Client: This site sets two chemical demands at once: a greasy, partly aromatic patch on strands needs burying, while the lysines, glutamates and glutamines around it need suitable partners. The target is a cupin from an unclassified Limnohabitans, and the binder is a 91-residue helical minibinder.
Target sequence: MSHASQLPDCDHSPTGIDGVTWNIMGQVYTPKQYDDKQFVWHATFPEESFVPPHTHPEQDEYLSPLNGSVEVVIEGVRTIVRTGEIGYLPKGIPHAFYNNSGKVVQAIFWAEPAGELPALYRRIHNIANPRKVTEISPEFGVVFEQPISSAR
Starting binder: MERLSFEDLEKMVEKFDEYEGKDDEEQFEQVAEIVEHLLQFIKDNKDIEKAIILIAKLMRKFNKVKKITGDKENPFAIFKFLRDFFKSLLK

The two are predicted to dock like this:
């Protein structure tokens, strides 16, 4: 059985860009493509998982579900992004994601520019404490609106 | 429509930079051609992930070619076009 410490990371993987897996508060993120202009990653959302309200001040973000659907809330307005659709999350605008679909959802996300997102995911990998994630994230260009432990 | 390999589709996306300076219709027609082939690739191989990753790259190249600043044009005209086109062809 493999341990996370035994897996190659994105920068050092002998198996290419699919060799890195991050545990981001129980969600599984895998980098798929990057340069300084664009970062693309795969995300697996367990049932009932969510990312509370946060902002990317300098990055536009997009998502496209590979199955099921993801609920996106932008400034309090609810939108469902379904398989075969692309959702847009503008820079500087707070948004949140919820998997209320009743199944595990996989989606492709991408951000433009890449910014510090890969470094953020590497830094918060396996951190279970939501307050630590909230405290760390601004250094990497992601700002949460409220303490993660209570936000929905 | 002739079936192209995924490698051929990657090359078409890489060459999209050559559309810099073309009018909007030419640029959108090329995007539509690429997306049609990608949707056929999905139907043939059921690998939607690969196709979406390449669409993300195409989207970035389109924005580069249009030199969208975000203050005078809808910076996401290609996003809406891709979304509607991709969705309609998957049905």
């Amino acid at each position: 059985m493999s341990h996370a410490s035994q897996l190659p990371d994105c920068d050092h993987s002998p198996t290419g860009i699919d060799g890195v897996t991050w545990n981001i508060m129980g969600q599984v993120y895998t980098p798929k493509q990057y340069d300084d202009k664009q970062f693309v990653w795969h995300a697996t959302f367990p049932e009932e998982s969510f990312v509370p309200p946060h902002t990317h001040p300098e990055q536009d973000e997009y998502l496209s579900p590979l199955n099921g659907s993801v609920e996106v809330v932008i400034e309090g307005v609810r939108t469902i992004v379904r398989t075969g659709e692309i959702g847009y999350l503008p820079k500087g605008i707070p948004h949140a994601f919820y998997n209320n679909s009743g199944k595990v959802v996989q989606a492709i996300f991408w951000a433009e520019p890449a910014g510090e997102l890969p470094a953020l995911y590497r830094r918060i990998h396996n951190i279970a404490n939501p307050r630590k994630v909230t405290e760390i994230s601004p250094e990497f260009g992601v700002v949460f609106e409220q303490p993660i432990s209570s936000a929905r | 429509m002739e079936r192209l390999s995924f490698e051929d589709l990657e090359k078409m996306v890489e060459k999209f930079d050559e559309y810099e300076g073309k009018d909007d219709e030419e640029q959108f027609e090329q995007v539509a051609e690429i997306v049609e082939h990608l949707l056929q690739f999905i139907k043939d191989n059921k690998d939607i992930e690969k196709a979406i990753i390449l669409i993300a790259k195409l989207m970035r190249k389109f924005n580069k070619v249009k030199k969208i600043t975000g203050d005078k044009e809808n910076p996401f005209a290609i996003f809406k076009f891709l979304r509607d086109f991709f969705k309609s062809l998957l049905k």

Consultant: In the starting model, the binder's helix 3 lies over the target's L66, I108 and W110, with E49 forming a salt bridge to the target's K32. Helix 4 brings F76 and F79 to the target's Y88 and Y62, and K87 to its E85. Everything here, structures and outcomes alike, comes from a structure prediction model rather than an assay, so whether any of these designs really binds is unknown.

Client: Take E49T+I52H first. On helix 3, E49 pairs with the target's K32 and touches its L66 and I108; I52 sits against the target's S64, I108 and W110. Would this variant bind the target weaker than the working design, or stronger?

Consultant: Much weaker, by prediction, so the working design stays. The model no longer finds a reliable placement for the binder. Threonine cannot supply the negative charge that faced K32, which may be part of the reason, but the two mutations can't be separated.

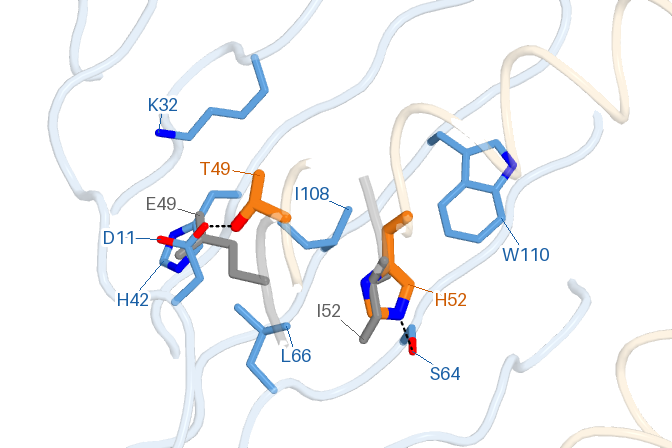
Close-up of E49T and I52H, with old side chains gray, new ones orange and the target's D11, K32, H42, S64, L66, I108 and W110 blue. Dashes in these pictures mark polar contacts in a single prediction; the text follows the consensus of the predictions, so the two can differ.

Client: Next, I53E+F79L. I53 on helix 3 touches the target's K32, V40 and I108, and F79 on helix 4 covers its Y62, I86, G87 and Y88. Does the pair reduce the binder's affinity for the target?

Consultant: Yes, a large predicted reduction, and neither mutation is kept. No dependable interface is left to read contacts from. A charged glutamate probably suits the greasy V40 and I108 poorly, though F79L may contribute as well.

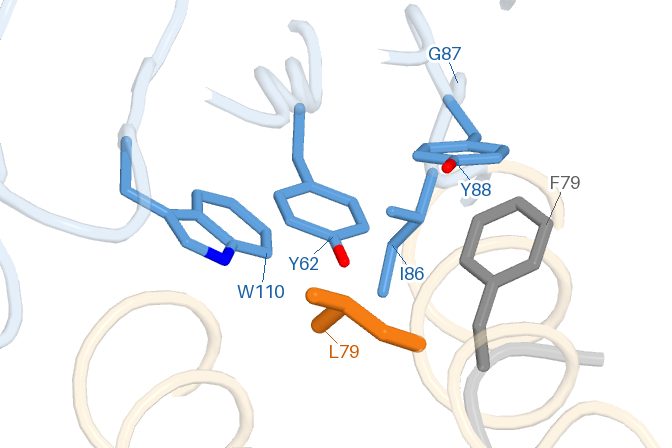
Close-up of F79L, the variant laid onto the earlier design's pose, with the target's Y62, I86, G87, Y88 and W110.

Client: E49D+A56V is gentler. E49 has its salt bridge to the target's K32, while A56, also on helix 3, makes a backbone H-bond to the target's Q38 and touches its W110. I'd be obliged if you could tell me whether this improves the predicted affinity.

Consultant: No, predicted affinity drops sharply, and the working design is unchanged. Again the model can't place the binder with any confidence. Aspartate keeps the charge but is shorter, so it may not reach K32 as well; the larger valine at 56 could equally be at fault.

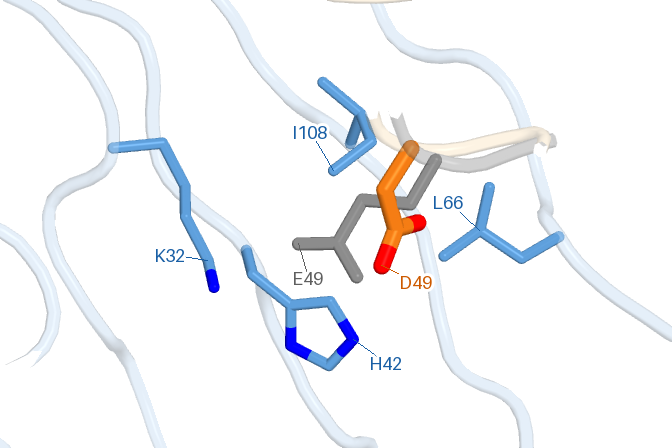
Close-up of E49D, the variant laid onto the earlier design's pose, with the target's K32, H42, L66 and I108.

Client: Now A32E+R60G. A32 is on helix 2, with no steady contact to the target. R60, on helix 3, lies against the target's K37, Q38 and E112. Weaker or stronger than the working design?

Consultant: Stronger, most likely, and both mutations are carried forward. G60 now makes a backbone H-bond to the target's E112, and the binder's K57 comes to rest on the target's Q33. Losing the bulky arginine may let the helix sit closer there. E32 still touches nothing on the target, so its share is unknown.

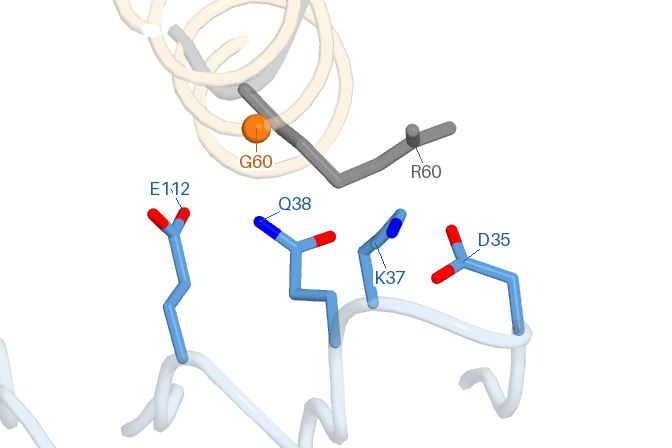
Close-up of R60G, with the target's D35, K37, Q38 and E112.

Client: With those in place, consider A56Y+F76L. A56 still has its backbone H-bond to the target's Q38 and its contact with W110; F76, on helix 4, stacks against the target's Y88. Does this variant reduce affinity?

Consultant: Yes, by a wide margin in the predictions, so it is dropped. The modelled complex loses any trustworthy arrangement. Tyrosine is far larger than alanine and may not fit where the helix runs close to the target, but F76L also removes an aromatic ring.

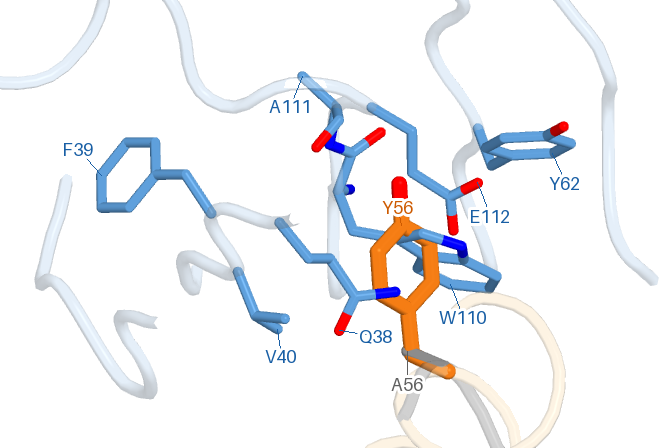
Close-up of A56Y, the variant laid onto the earlier design's pose, with the target's Q38, F39, V40, Y62, W110, A111 and E112.

Client: What about E49K+K87Y? E49 holds the target's K32, and K87 on helix 4 only grazes the target's E85 in the working design. Does predicted affinity improve?

Consultant: No, it is expected to fall steeply, and the working design stands. No pose emerges that can be relied on. E49K sets a positive charge against the target's K32, a likely repulsion, though K87Y can't be cleared.

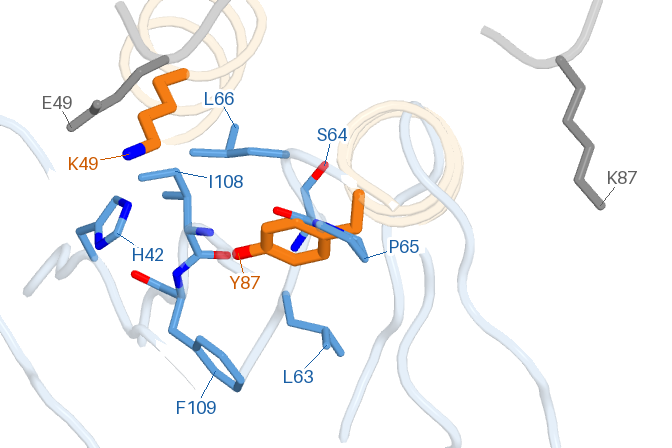
Close-up of E49K and K87Y, the variant laid onto the earlier design's pose, with the target's H42, L63, S64, P65, L66, I108 and F109.

Client: Then I52K+R83T. I52 now rests on the target's I108, and R83 on helix 4 just brushes its I86. Would that variant bind weaker or stronger?

Consultant: Far weaker, according to the model, so nothing changes. The binder's position becomes too uncertain to describe. Lysine would put a charge against greasy I108, which probably hurts; the effect of R83T is not isolated.

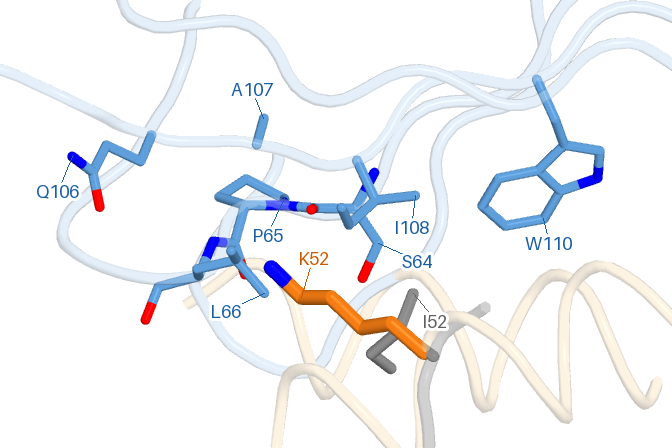
Close-up of I52K, the variant laid onto the earlier design's pose, with the target's S64, P65, L66, Q106, A107, I108 and W110.

Client: M59H+L90F changes two greasy residues. M59 on helix 3 touches the target's Y62 and W110, and L90 near the end of helix 4 touches its G84. Does it reduce affinity?

Consultant: No, it is predicted to raise it, and both mutations join the working design. H59 keeps Y62, gives up W110 and gains contact and an H-bond with the target's E112. F90 covers T83 as well as G84, while F79 loses G87. The new polar partner for E112 may help, but the larger ring at 90 could matter too.

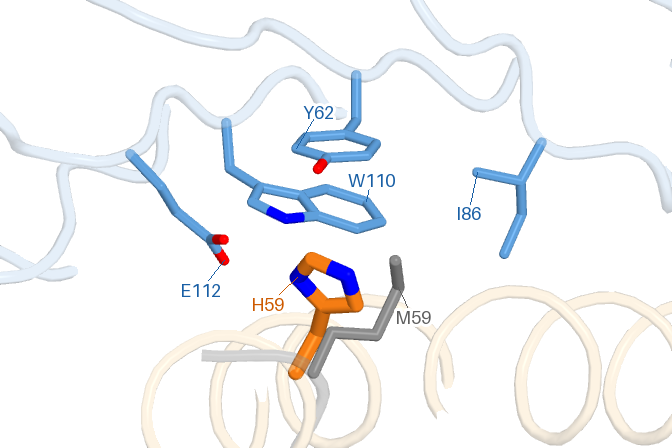
Close-up of M59H, with the target's Y62, I86, W110 and E112.

Client: Now F76R+K91E. F76 lies on the target's Y88; K91, the binder's last residue, has no steady contact. I'd be glad to know whether affinity improves.

Consultant: No, a plain drop is predicted, and the variant is set aside. R76 makes no steady contact with the target, and neither does E91. The lost ring-to-ring contact with Y88 may explain the drop, but K91E came with it.

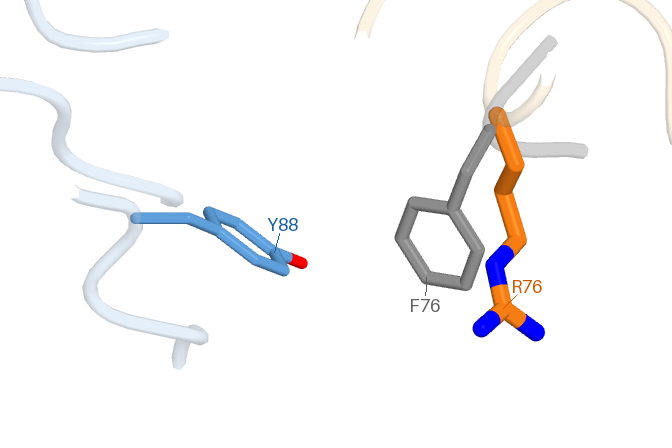
Close-up of F76R, with the target's Y88.

Client: I52Y+K57Q, then. I52 touches the target's S64, I86, I108 and W110, and K57, also on helix 3, touches and H-bonds to its Q33. Weaker than the working design, or stronger?

Consultant: Much weaker, most likely, so the working design holds. Q57 keeps both interactions with Q33. Y52 touches S64, L66 and I108, and its side chain H-bonds to the backbone of G84, but I86 and W110 are lost, and F86 also leaves I86. Tyrosine's size may disturb the packing, although the contacts don't fully account for so large a drop.

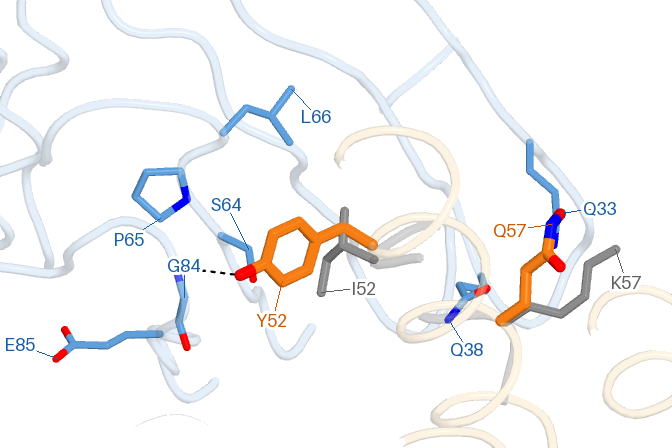
Close-up of I52Y and K57Q, with the target's Q33, Q38, S64, P65, L66, G84 and E85.

Client: And K57M+R83D? K57 has its H-bond to the target's Q33, and R83 now rests on the target's I86. Does this reduce affinity?

Consultant: Yes, a plain predicted reduction; it isn't adopted. M57 still touches Q33 but loses the H-bond. D83 stays on I86 and its side chain H-bonds to that residue's backbone. K87 and F86 lie against the target's E85, yet K87's salt bridge to it is gone. Adding a negative charge near E85 may be unhelpful.

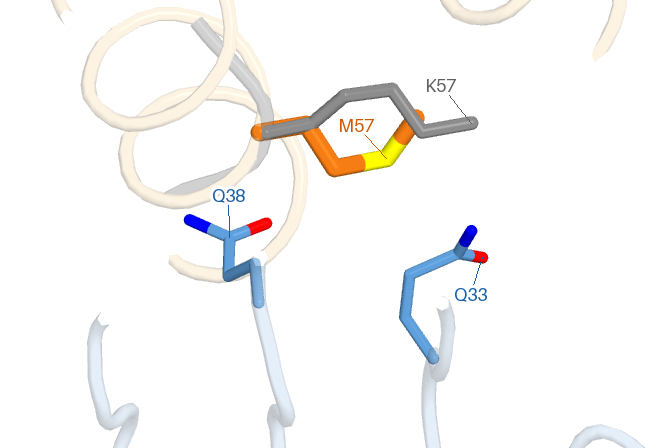
Close-up of K57M, with the target's Q33 and Q38.

Client: K57G+N63Y alters two polar residues on helix 3: K57, bonded to the target's Q33, and N63, which H-bonds to its E112. Does predicted affinity improve?

Consultant: No, it falls heavily, and the variant goes no further. G57 merely skims Q33 and Q38, and Y63 has only a marginal contact with E112. Elsewhere, I53 gains Q33 but loses I108, and F79 loses Y88. Losing two H-bonds at once is a plausible cause.

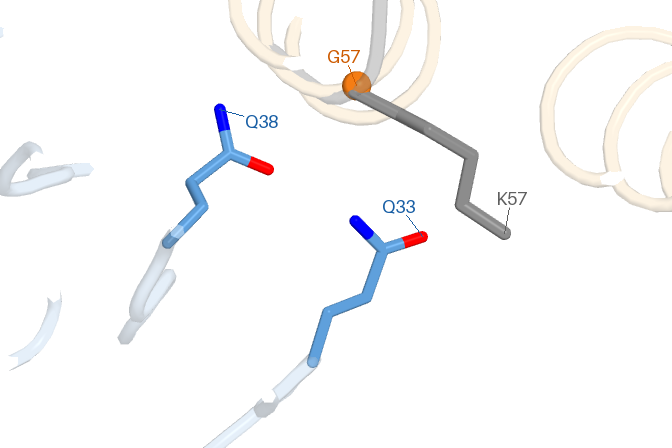
Close-up of K57G, with the target's Q33 and Q38.

Client: V13I+K64S next. Neither V13, on helix 1, nor K64, on helix 3, has a steady contact with the target. Weaker or stronger?

Consultant: Stronger, by prediction, so both mutations are kept. The binder's S64 now rests against the target's K37, while I13 still touches nothing there. Removing a positive charge near K37 may ease repulsion, but V13I isn't ruled out as a contributor.

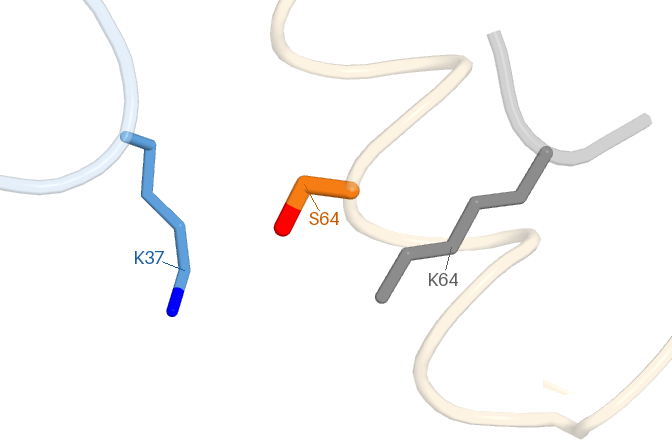
Close-up of K64S, the old binder laid onto the new pose, with the target's K37.

Client: From there, E49S+S64L. E49 still pairs with the target's K32, and the binder's new S64 touches K37. Is affinity reduced?

Consultant: Yes, greatly, in the model's estimate, and the working design keeps both residues. The interface can't be resolved with confidence. Serine has no charge to offer K32, a likely cost, though the bulkier leucine at 64 may also do harm.

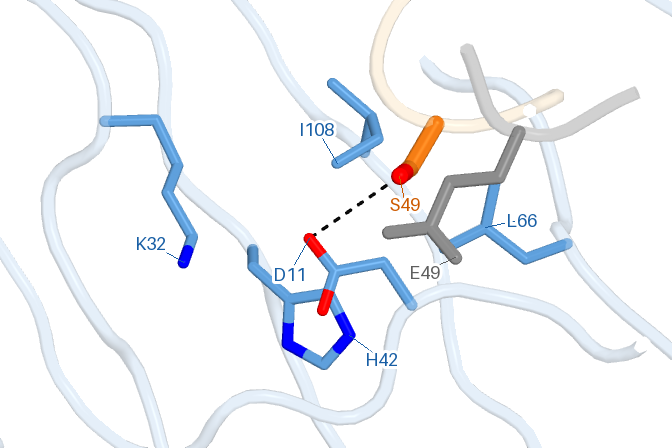
Close-up of E49S, with the target's D11, K32, H42, L66 and I108.

Client: I52L+K57M seems milder. I52 touches the target's S64 and I108; K57 touches and H-bonds to Q33. Does the pair improve affinity?

Consultant: No, predicted affinity holds about steady, so the working design isn't replaced. L52 keeps S64 and I108 and adds I86. M57 keeps its contact with Q33 without the H-bond, and the binder's E14 comes near the target's D35, a like charge. Small gains and losses may cancel.

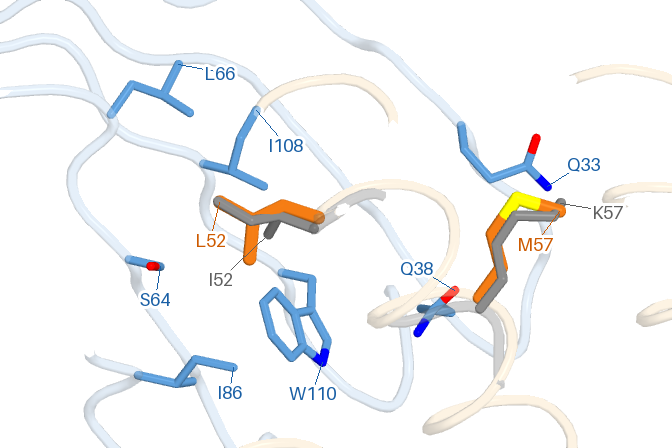
Close-up of I52L and K57M, with the target's Q33, Q38, S64, L66, I86, I108 and W110.

Client: Try K57M+F76R, which gives up K57's H-bond to the target's Q33 and F76's contact with its Y88. Weaker or stronger?

Consultant: Probably neither; the two are predicted to be roughly equal, and the working design remains. M57 still touches Q33, while R76 finds no steady partner. F79 trades Y88 for W110, F86 loses I86, R83 gains it, and E10 H-bonds to Q33. These new contacts may offset the losses.

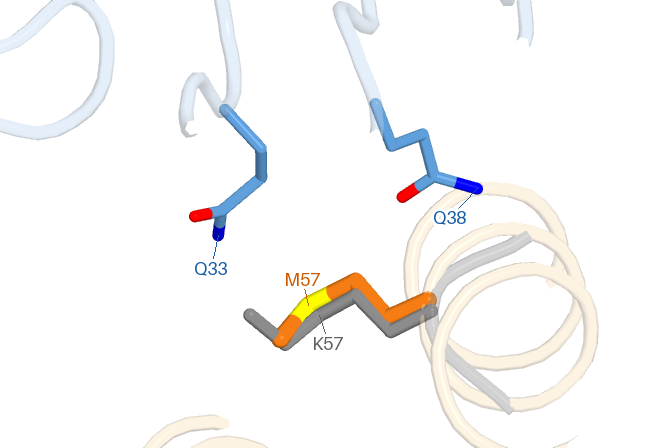
Close-up of K57M, with the target's Q33 and Q38.

Client: H59W+K87T, now. H59 touches the target's Y62 and H-bonds to its E112; K87 has a salt bridge to E85. Does this reduce affinity?

Consultant: Yes, a large predicted loss, so it is rejected. W59 touches Y62 and W110 and H-bonds to Y62, but no longer engages E112. T87 has no steady contact, and F79 loses both Y62 and Y88. Giving up polar partners for two target glutamates may be the cost, with neither mutation isolated.

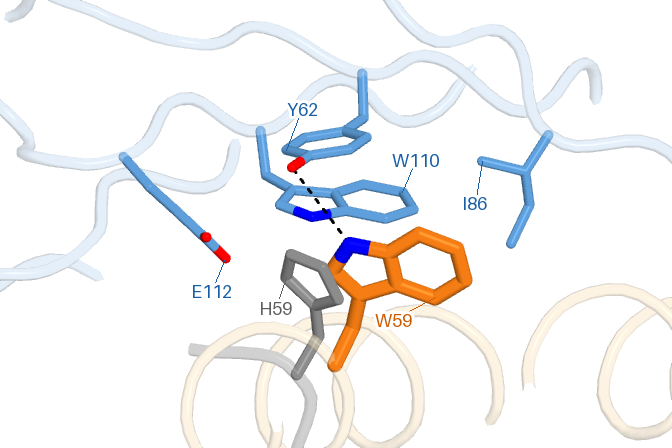
Close-up of H59W, with the target's Y62, I86, W110 and E112.

Client: Last, E14K+I52L. E14 on helix 1 has no steady contact, and I52 touches the target's S64 and I108. Does affinity improve?

Consultant: No, it is expected to stay level, and the working design stands. L52 adds I86 to its contacts, A56 reaches V40, and K14 still touches nothing on the target. Leucine and isoleucine are alike in size and greasiness, which fits the even result.

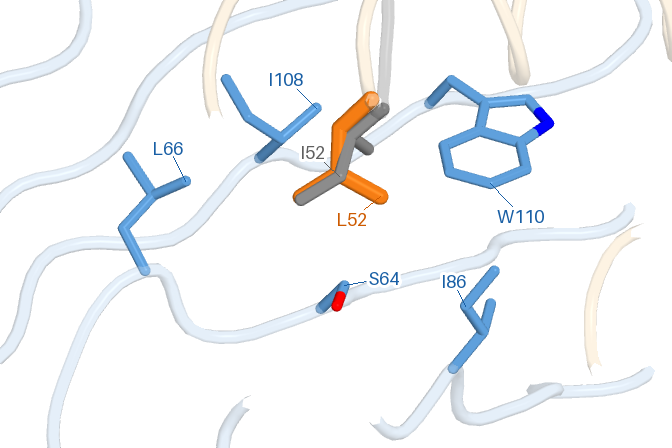
Close-up of I52L, with the target's S64, L66, I86, I108 and W110.

Client: So which design finishes best?

Consultant: The one carrying A32E, R60G, M59H, L90F, V13I and K64S, predicted to bind far more strongly than the start.
Final binder: MERLSFEDLEKMIEKFDEYEGKDDEEQFEQVEEIVEHLLQFIKDNKDIEKAIILIAKLHGKFNSVKKITGDKENPFAIFKFLRDFFKSLFK

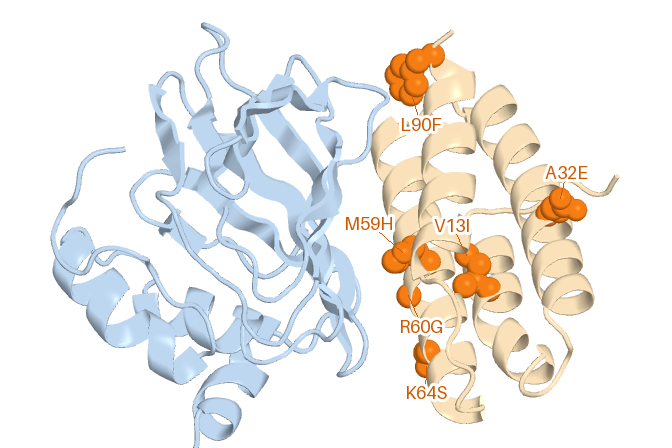
The whole final complex, target pale blue and binder pale orange, with side chains that differ from the start as orange spheres.

Client: What, then, does this target want from a binder?

Consultant: The predictions favor a glutamate at 49, facing the target's K32: threonine, aspartate, lysine and serine all came with large losses, though always beside another mutation. Position 52 wants a mid-sized greasy side chain against I108. Leucine holds level there, while histidine, lysine and tyrosine each sat in much weaker variants. I53 and F79 are best left greasy, and A56 small, on similarly paired evidence.

Around the target's E112, the favored set is H59, G60 and N63, which all H-bond to it. Near K37, a small, uncharged S64 looks better than lysine or leucine. At 57, a side chain long enough to reach Q33 seems useful; methionine is tolerated in some pairings, whereas glycine appeared in a much weaker one.

On helix 4, K87 suits the target's E85, and F86 and F90 cover the neighboring loop. F76 matches Y88, but its worth is unsettled, since F76R goes with a drop in one pairing and no change in another. What A32E and V13I contribute also stays open, as neither touches the target. Above all, avoid placing charge against the greasy strands, or a positive charge opposite K32.